# Designing a nanobody against ribonuclease VapC

The target, bacterial ribonuclease VapC: MIVVDSYGWIEYFADGPLSDKYQKYITNPEDILTPVIVVYEVYKKVKRERGEKAALVVLAHINQTNIVPLDETLAVKAADVALEFKLPMADAIVYATAIVKNCKVATSDPHFKKLPHVIFVE

The starting nanobody, numbered sequentially: QLQLVESGGGLVQAGGSMRLSCAASGSIDRYLMGWHRQAPGKQRELVAAILNDITVYDDSVKGRFTISRDNTKNTVYLQMNSLKVEDTAVYYCARYEPGSLSGPVYWGQGTQVTVSS

The two are predicted to dock like this:
């Protein structure tokens, strides 16, 4: 099981410079945990840049992964990690999801680079 | 191999209504399903799509067409109201595959809808 952050998903769908490096984490959707905040961020960005039809196609792909809702337990954990590691809210929810689910985050976000439970993709 | 079979097309007068059905040979649950149409001399274009409870419509059909699905029957529907001559086309059911960014992978054979004035 692995968490892929919003940047990783967008990089993969845009066929960007790191797309091939993210592909190995994304090839098996059944092995992916997706915090619902990642669904929000990816859908919003794709819809803004490429329109609603493209955003729905991307959402269909993410919908094959294991969607993790933001419940009270996860929200409290996210708040704790945000304060401890000085993470923005969305990053904290992503990171807390990986901690609670005992897995890693595949990310290129510098906020995560030196944290445990991280596979830094560059 | 997934098969998609459309039905319900035919001749209808302008202002009338028609319901299209698309029976899938496999699950449609959590797949993006769509209705596309191809008018004479035009390219095939998306009319409506559905993913679970999320729907999208082409602007030309908003408020007149409704896409829906029944996962227990593996069937997608297109309810078409207030039909116009411009809606005359072959209508195709389609399923997108996860990871395919170039459009639907599976297509039905199509059903003709003809709207007479």
């Amino acid at each position: 099981m692995i968490v892929v952050d919003s940047y990783g998903w967008i990089e993969y769908f845009a066929d960007g410079p790191l797309s091939d490096k993210y592909q190995k984490y994304i090839t098996n959707p059944e092995d992916i945990l997706t915090p619902v905040i990642v669904v929000y961020e990816v859908y919003k960005k794709v819809k803004r840049e490429r329109g609603e039809k493209a955003a729905l196609v991307v959402l269909a792909h993410i919908n094959q992964t294991n969607i993790v809702p933001l419940d009270e337990t996860l929200a409290v954990k996210a708040a704790d990690v945000a304060l401890e590691f000085k993470l923005p809210m969305a990053d904290a929810i992503v990171y807390a999801t990986a901690i609670v689910k005992n897995c890693k985050v595949a990310t290129s976000d510098p906020h995560f680079k030196k944290l445990p439970h991280v596979i830094f993709v560059e | 191999q997934l098969q998609l079979v459309e039905s319900g097309g035919g001749l209808v007068q302008a202002g009338g209504s028609m319901r299209l059905s698309c029976a899938a040979s496999g699950s449609i649950d959590r797949y993006l399903m769509g209705w596309h149409r191809q008018a004479p001399g035009k390219q095939r274009e998306l009319v409506a799509a559905i993913l679970n409870d999320i729907t999208v419509y082409d602007d030309s059909v908003k408020g007149r067409f409704t896409i829906s699905r029944d996962n227990t029957k593996n069937t997608v529907y297109l309810q078409m109201n207030s039909l116009k001559v411009e809606d005359t086309a072959v209508y195709y059911c389609a399923r997108y595959e996860p990871g395919s960014l170039s459009g639907p992978v599976y297509w039905g054979q199509g059903t003709q809808v003809t709207v007479s004035s």

All structures and effects on binding described here came from computational prediction, not from laboratory measurement.

## S100N

What S100N did to predicted binding was leave it about the same. In the binder's CDR3 loop, S100 had only grazed target V57, and N100 made no lasting contact, so little seemed to depend on this side chain. The starting design remained the incumbent, the best design so far.

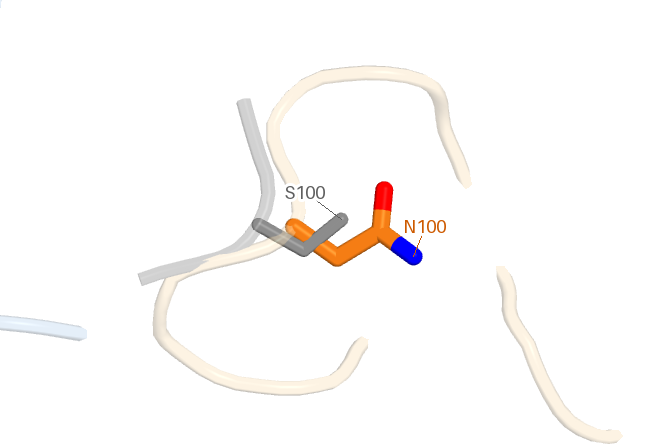
S100N, with the old side chain gray and the new one orange; target residues, blue in close-ups, are too distant to appear. Dashes in these pictures mark polar contacts in a single prediction; the text follows the consensus of the predictions, so the two can differ.

## L51Q, I54L and P98K

Relative to the incumbent, L51Q, I54L and P98K made a poorer predicted binder. In CDR2, L51 had rested on target L56, L59 and A60, and I54 on target L56, while P98 in CDR3 met target H61 and Q64. The variant could not be placed reliably. Polar glutamine may have suited the hydrophobic patch poorly, but no change was isolated.

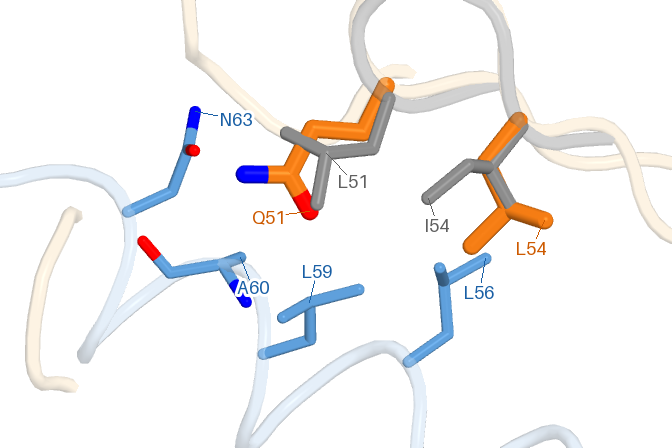
L51Q and I54L, laid onto the earlier pose, with target L56, L59, A60 and N63.

## R30F, L32F and L51T

Following R30F, L32F and L51T, predicted binding was reduced. In CDR1, R30 had formed a backbone hydrogen bond with target Q64, and L32 had packed against target L56, V57 and A60, sharing a patch with binder L51. The new pose was uncertain; enlarging one leucine and shortening the other may have spoiled their fit.

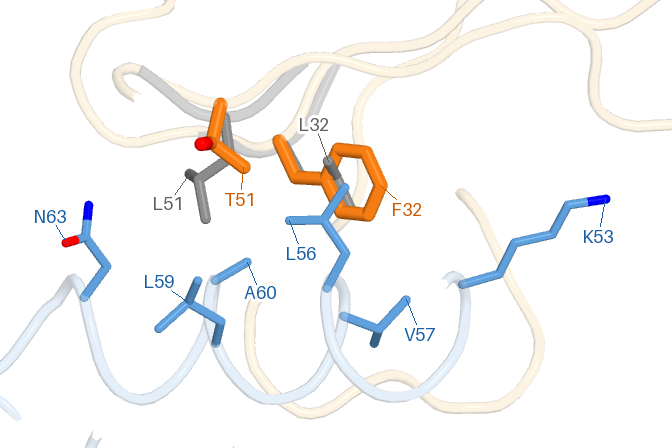
L32F and L51T, laid onto the earlier pose, near target L56, V57, L59 and A60.

## D58E

With D58E, predicted affinity stayed about where it was. The CDR2 aspartate's salt bridge to target K53 disappeared, while binder S100 gained a backbone hydrogen bond to target H61. Perhaps these offset each other, or the bridge contributed little. The change was not kept.

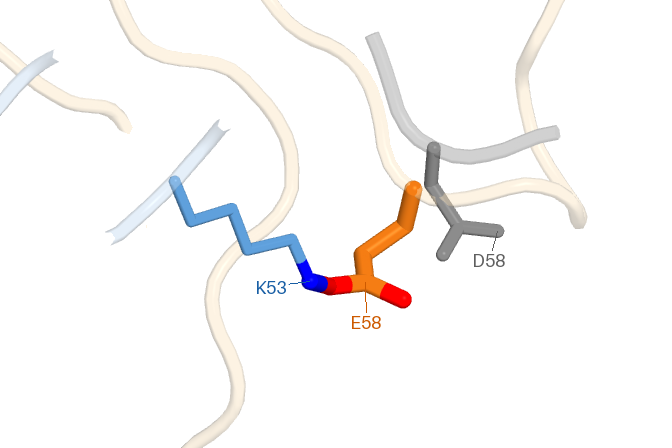
D58E beside target K53.

## L32A

Binding after L32A was predicted to be weaker. L32 had covered target L56, V57 and A60, and with alanine no dependable pose emerged. As this was the only change, the leucine's reach into that hydrophobic surface probably mattered.

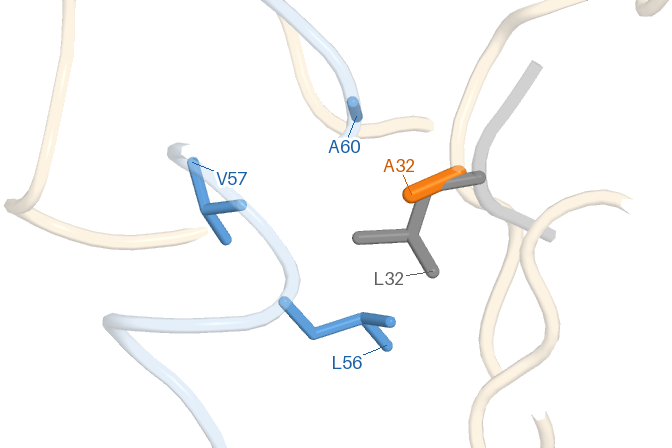
L32A with target L56, V57 and A60.

## R30V, L51P and G99R

What R30V, L51P and G99R did to predicted binding was weaken it. Binder R30 and G99 had made backbone hydrogen bonds to target Q64 and H61, respectively, and L51 had supplied hydrophobic packing. Proline may have distorted CDR2, or arginine crowded CDR3, but the complex was too uncertain to tell.

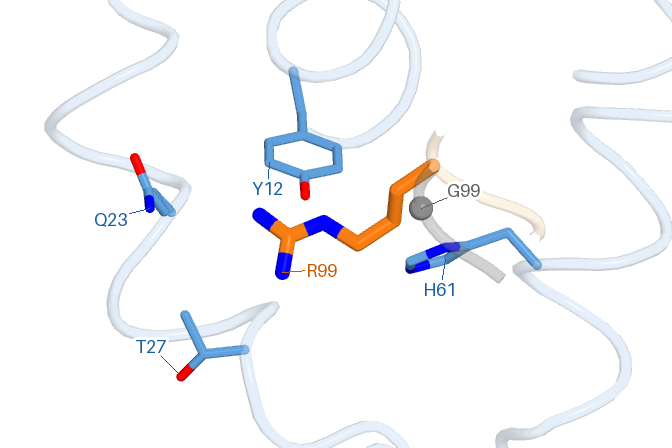
G99R, laid onto the earlier pose, with target Y12, Q23, T27 and H61.

## V56L

Relative to the incumbent, V56L made a better predicted binder. In CDR2, valine had touched target E52 and L56; leucine kept both and also reached target K53. Its extra length probably improved packing against the carbon portions of the charged side chains. Although binder L101 lost its contact with target F13, this design became the incumbent.

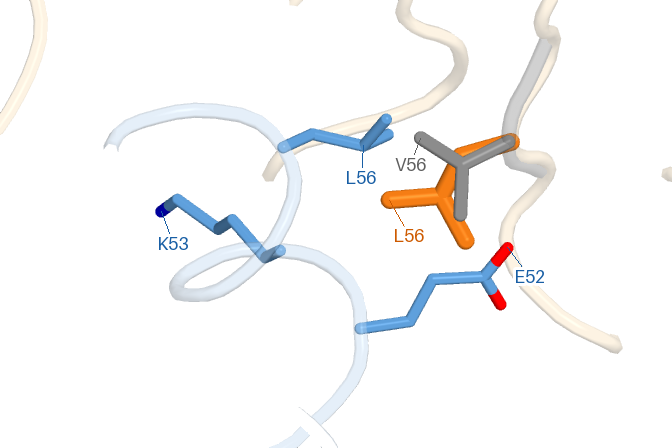
Binder V56L with target E52, K53 and L56.

## L32V and L56V

Following L32V and L56V, computed binding was reduced. Binder L32 had lain against target L56 and V57, and the variant had no trustworthy pose. L56V undid the previous gain, so any separate cost of shortening L32 remained unknown.

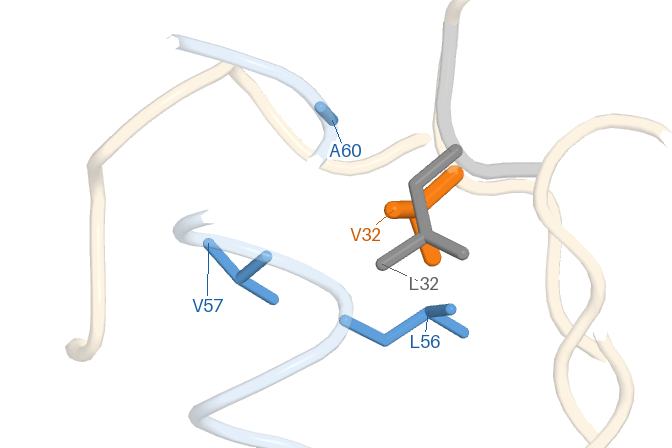
L32V with target L56, V57 and A60.

## R30K and L101F

With R30K and L101F, predicted affinity rose. In CDR3, L101 had packed against target V57, whereas F101 spread across target F13, R50, A54, V57 and V58. K30 retained the backbone hydrogen bond to target Q64, though binder positions 30 and 52 lost their hydrogen bonds to target N63. The ring's broad, largely hydrophobic contact was the likelier source of the gain, but neither change was tested alone. Both were carried forward.

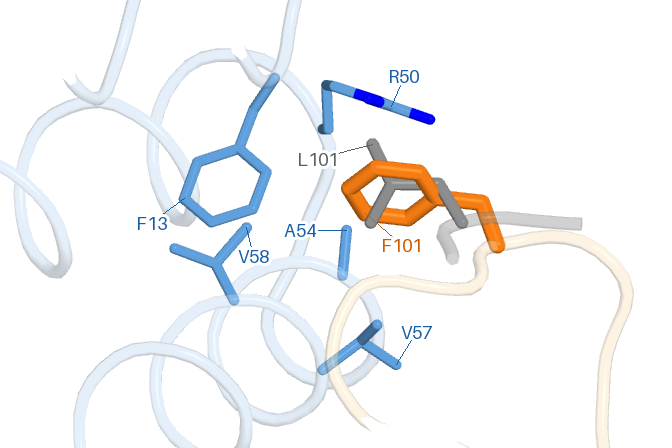
L101F among target F13, R50, A54, V57 and V58.

## Y96D

Binding after Y96D was predicted to be essentially unchanged. Tyrosine and aspartate alike only brushed target K53 and V57, suggesting a minor role for this CDR3 position. Binder L32 gained contact with target K53 as framework residue L46 lost it. The incumbent kept Y96.

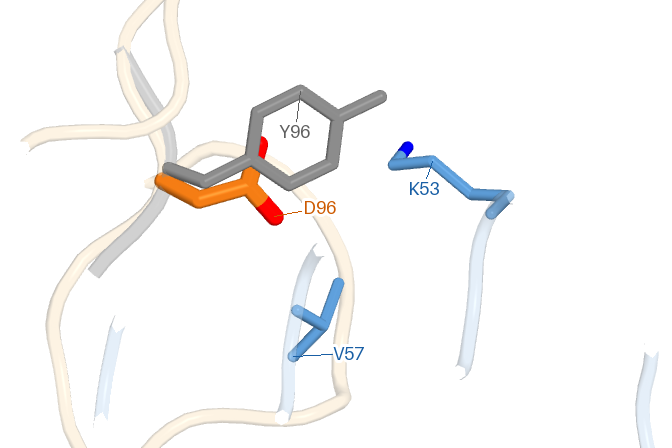
Y96D with target K53 and V57.

## L51Y, L56Y and F101I

What L51Y, L56Y and F101I did to predicted binding was weaken it greatly. No reliable arrangement was found. The tyrosines may have been too bulky where CDR2 met the target helix from E52 to A60, and isoleucine may have covered less of the patch around target F13.

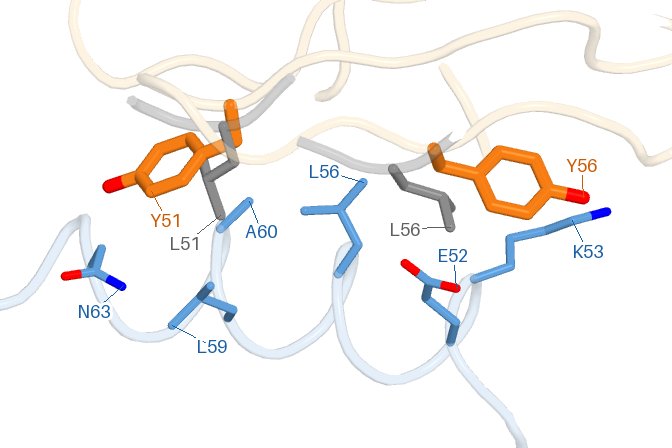
Binder L51Y and L56Y near target E52, K53, L56, L59 and A60.

## L56V and F101K

Relative to the incumbent, L56V and F101K gave a poorer predicted binder. V56 no longer reached target K53. K101 still touched target F13 but left the rest of the ring's patch, instead packing against target Y12, hydrogen bonding to its backbone and forming a salt bridge with target D15. Binder L32 also gained target A60. These new interactions apparently did not repay the lost packing.

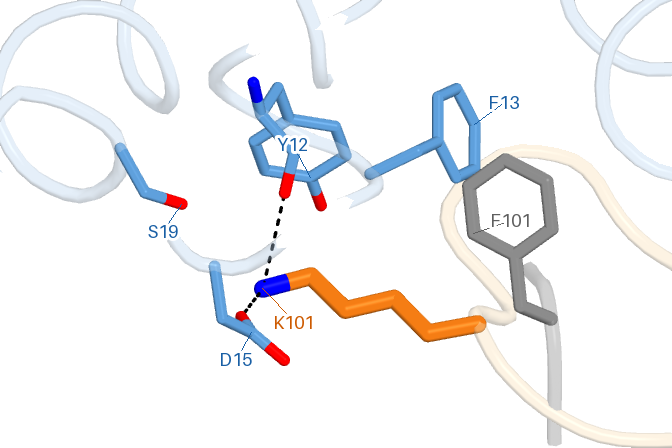
F101K, with the old binder laid onto the new pose, near target Y12, F13, D15 and S19.

## K30R, L56V and P104A

Following K30R, L56V and P104A, modelled binding was sharply reduced. The first two restored starting residues at positions facing target Q64 and the patch around target K53, while P104 had no stable target contact. Proline may have shaped CDR3, but the new pose was unresolved and the contacts did not explain so large a loss.

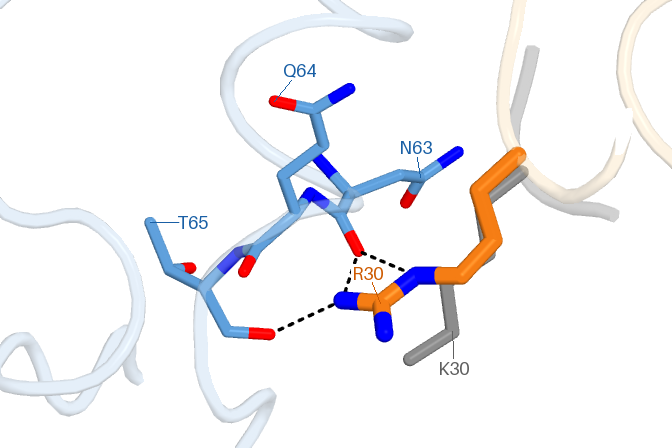
K30R with target N63, Q64 and T65.

## N52D

With N52D, predicted affinity fell steeply. N52 in CDR2 had only skimmed target N63, yet the variant could not be positioned with confidence. So light a contact did not explain the result. Aspartate adds a negative charge and removes a hydrogen bond donor, either of which might have disturbed the loop or its surroundings.

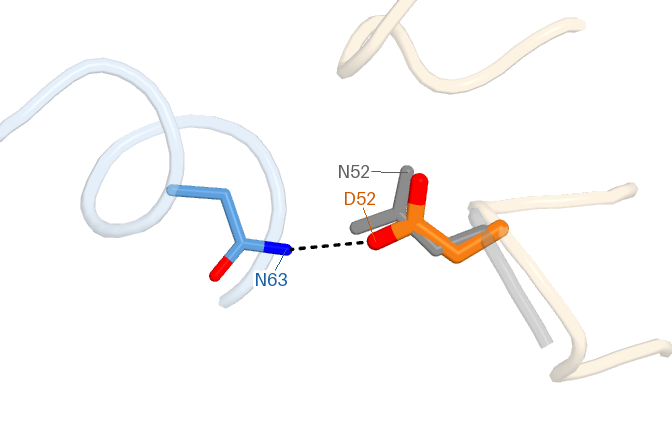
N52D beside target N63.

## G99M

Binding after G99M was computed to be weaker. G99 had lightly touched target F13, V57 and H61. Methionine packed against H61, and binder Y96 gained packing with target K53. Firmer contacts thus brought no net benefit, possibly because CDR3 depended on glycine's small size or backbone freedom.

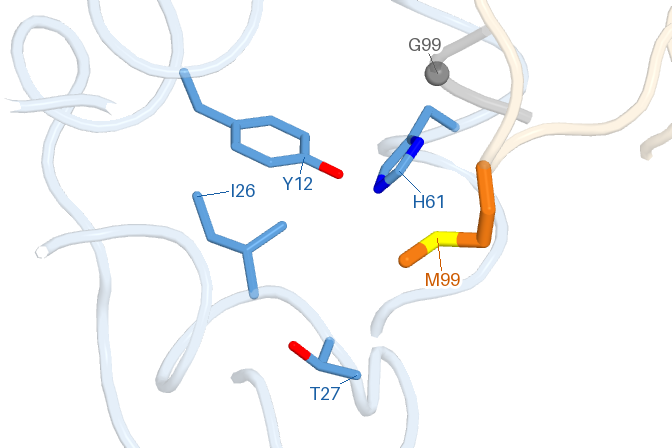
G99M, with the old binder laid onto the new pose, near target Y12, I26, T27 and H61.

## I54R and L56V

What I54R and L56V did to predicted binding was weaken it severely. The contacts offered no explanation: R54 still met target L56, and V56 still met target E52, K53 and L56. Placing a charged arginine against a hydrophobic residue may have added to the cost of returning to valine.

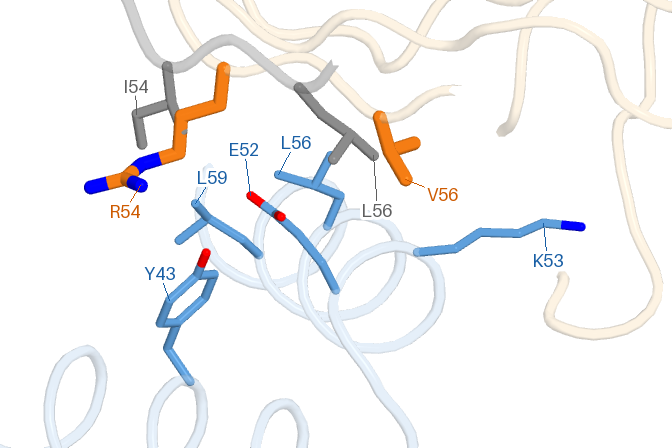
Binder I54R and L56V with target Y43, E52, K53, L56 and L59.

## L51W, L56I and F101W

Relative to the incumbent, L51W, L56I and F101W made a far poorer predicted binder. The original residues had packed around target L59, K53 and F13, respectively, and their replacements yielded no convincing pose. All remained hydrophobic, which suggested that size and branching mattered too, although no single change could be blamed.

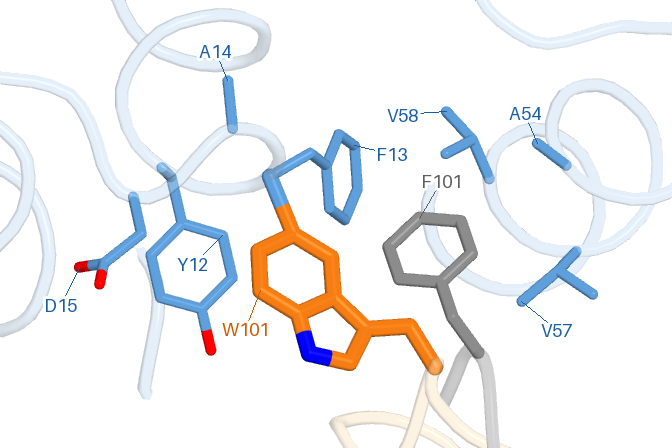
F101W near target F13, A14, A54, V57 and V58.

## S100G, S102E and P104V

Following S100G, S102E and P104V, predicted binding was enhanced. The new residues touched little: G100 grazed target F13, V57 and V58, E102 grazed target K53 and V57, and V104 made no persistent contact. Their neighbour F101, however, gained target A14 and V46 while leaving V57, and binder K30 and P98 lost their contacts with target Q64. Together the changes may have let CDR3 seat its ring better. All three entered the incumbent.

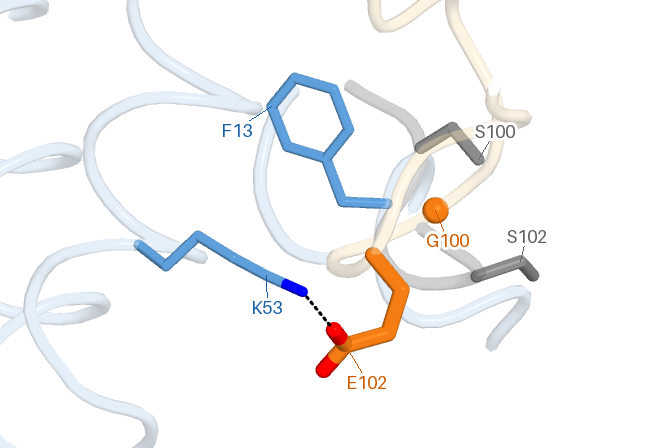
S100G and S102E, with the old binder laid onto the new pose, near target F13 and K53.

## L56Y, P98Y and E102V

With L56Y, P98Y and E102V, predicted affinity fell sharply. Y56 kept the leucine's partners, and V102 had no regular contact. Y98 retained target H61, added P29 and Q64, and hydrogen bonded to the backbone of target I26, while binder K30 regained its bond to Q64. But F101 lost target A14, V46 and R50, suggesting that the new contacts came at the expense of the ring's seating. The incumbent was retained.

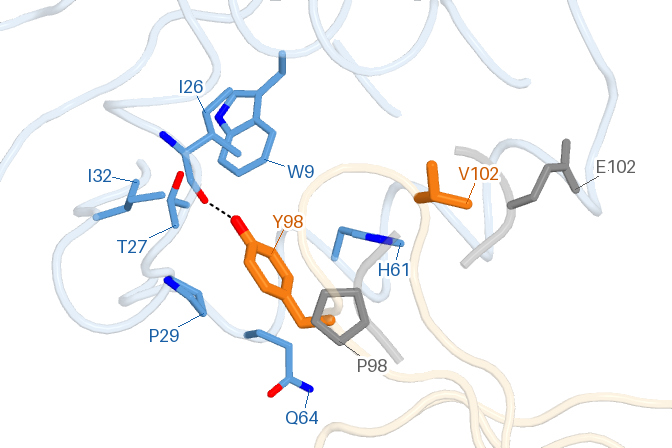
P98Y and E102V, with the old binder laid onto the new pose, near target I26, P29, H61 and Q64.

## The final design

The best design carried R30K, V56L, S100G, L101F, S102E and P104V. It was predicted to bind far better than the start, with moderate confidence in the modelled interface.

Its sequence: QLQLVESGGGLVQAGGSMRLSCAASGSIDKYLMGWHRQAPGKQRELVAAILNDITLYDDSVKGRFTISRDNTKNTVYLQMNSLKVEDTAVYYCARYEPGGFEGVVYWGQGTQVTVSS

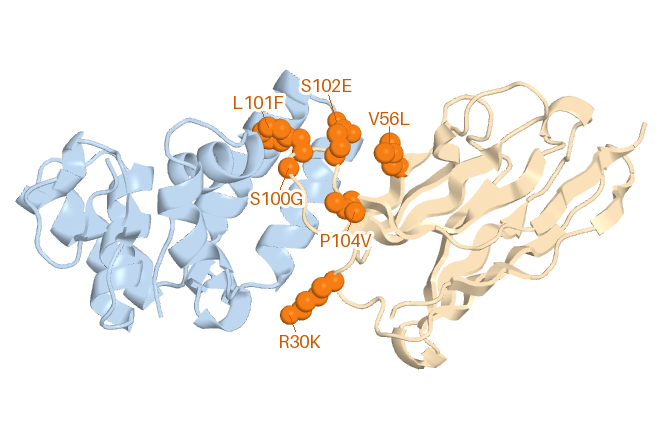
The final complex, with the target pale blue, the binder pale orange and side chains that differ from the start as orange spheres.

## What this target wants from a binder

The predictions favored medium-sized aliphatic side chains along the target helix from E52 to A60, supplied by binder L32, L46, L51, I54 and L56. Single changes supported leucine over alanine at position 32 and over valine at 56. Every design replacing L51 or I54 fared worse, though always with other changes present. Binder Y96 and P98 added packing against target V57 and H61, respectively, although position 96 tolerated aspartate.

They also favored phenylalanine at binder position 101, seated against target F13, A14, V46, R50 and V58 and preceded by glycines. That preference was an inference, since position 101 never changed alone.

The predictions disfavored aspartate at binder position 52 and methionine at 99 and, less certainly, arginine at 54, bulky aromatics at 51 or 56, and replacement of F101. New hydrogen bonds or salt bridges did not rescue predicted binding in designs that gave up the ring's packing.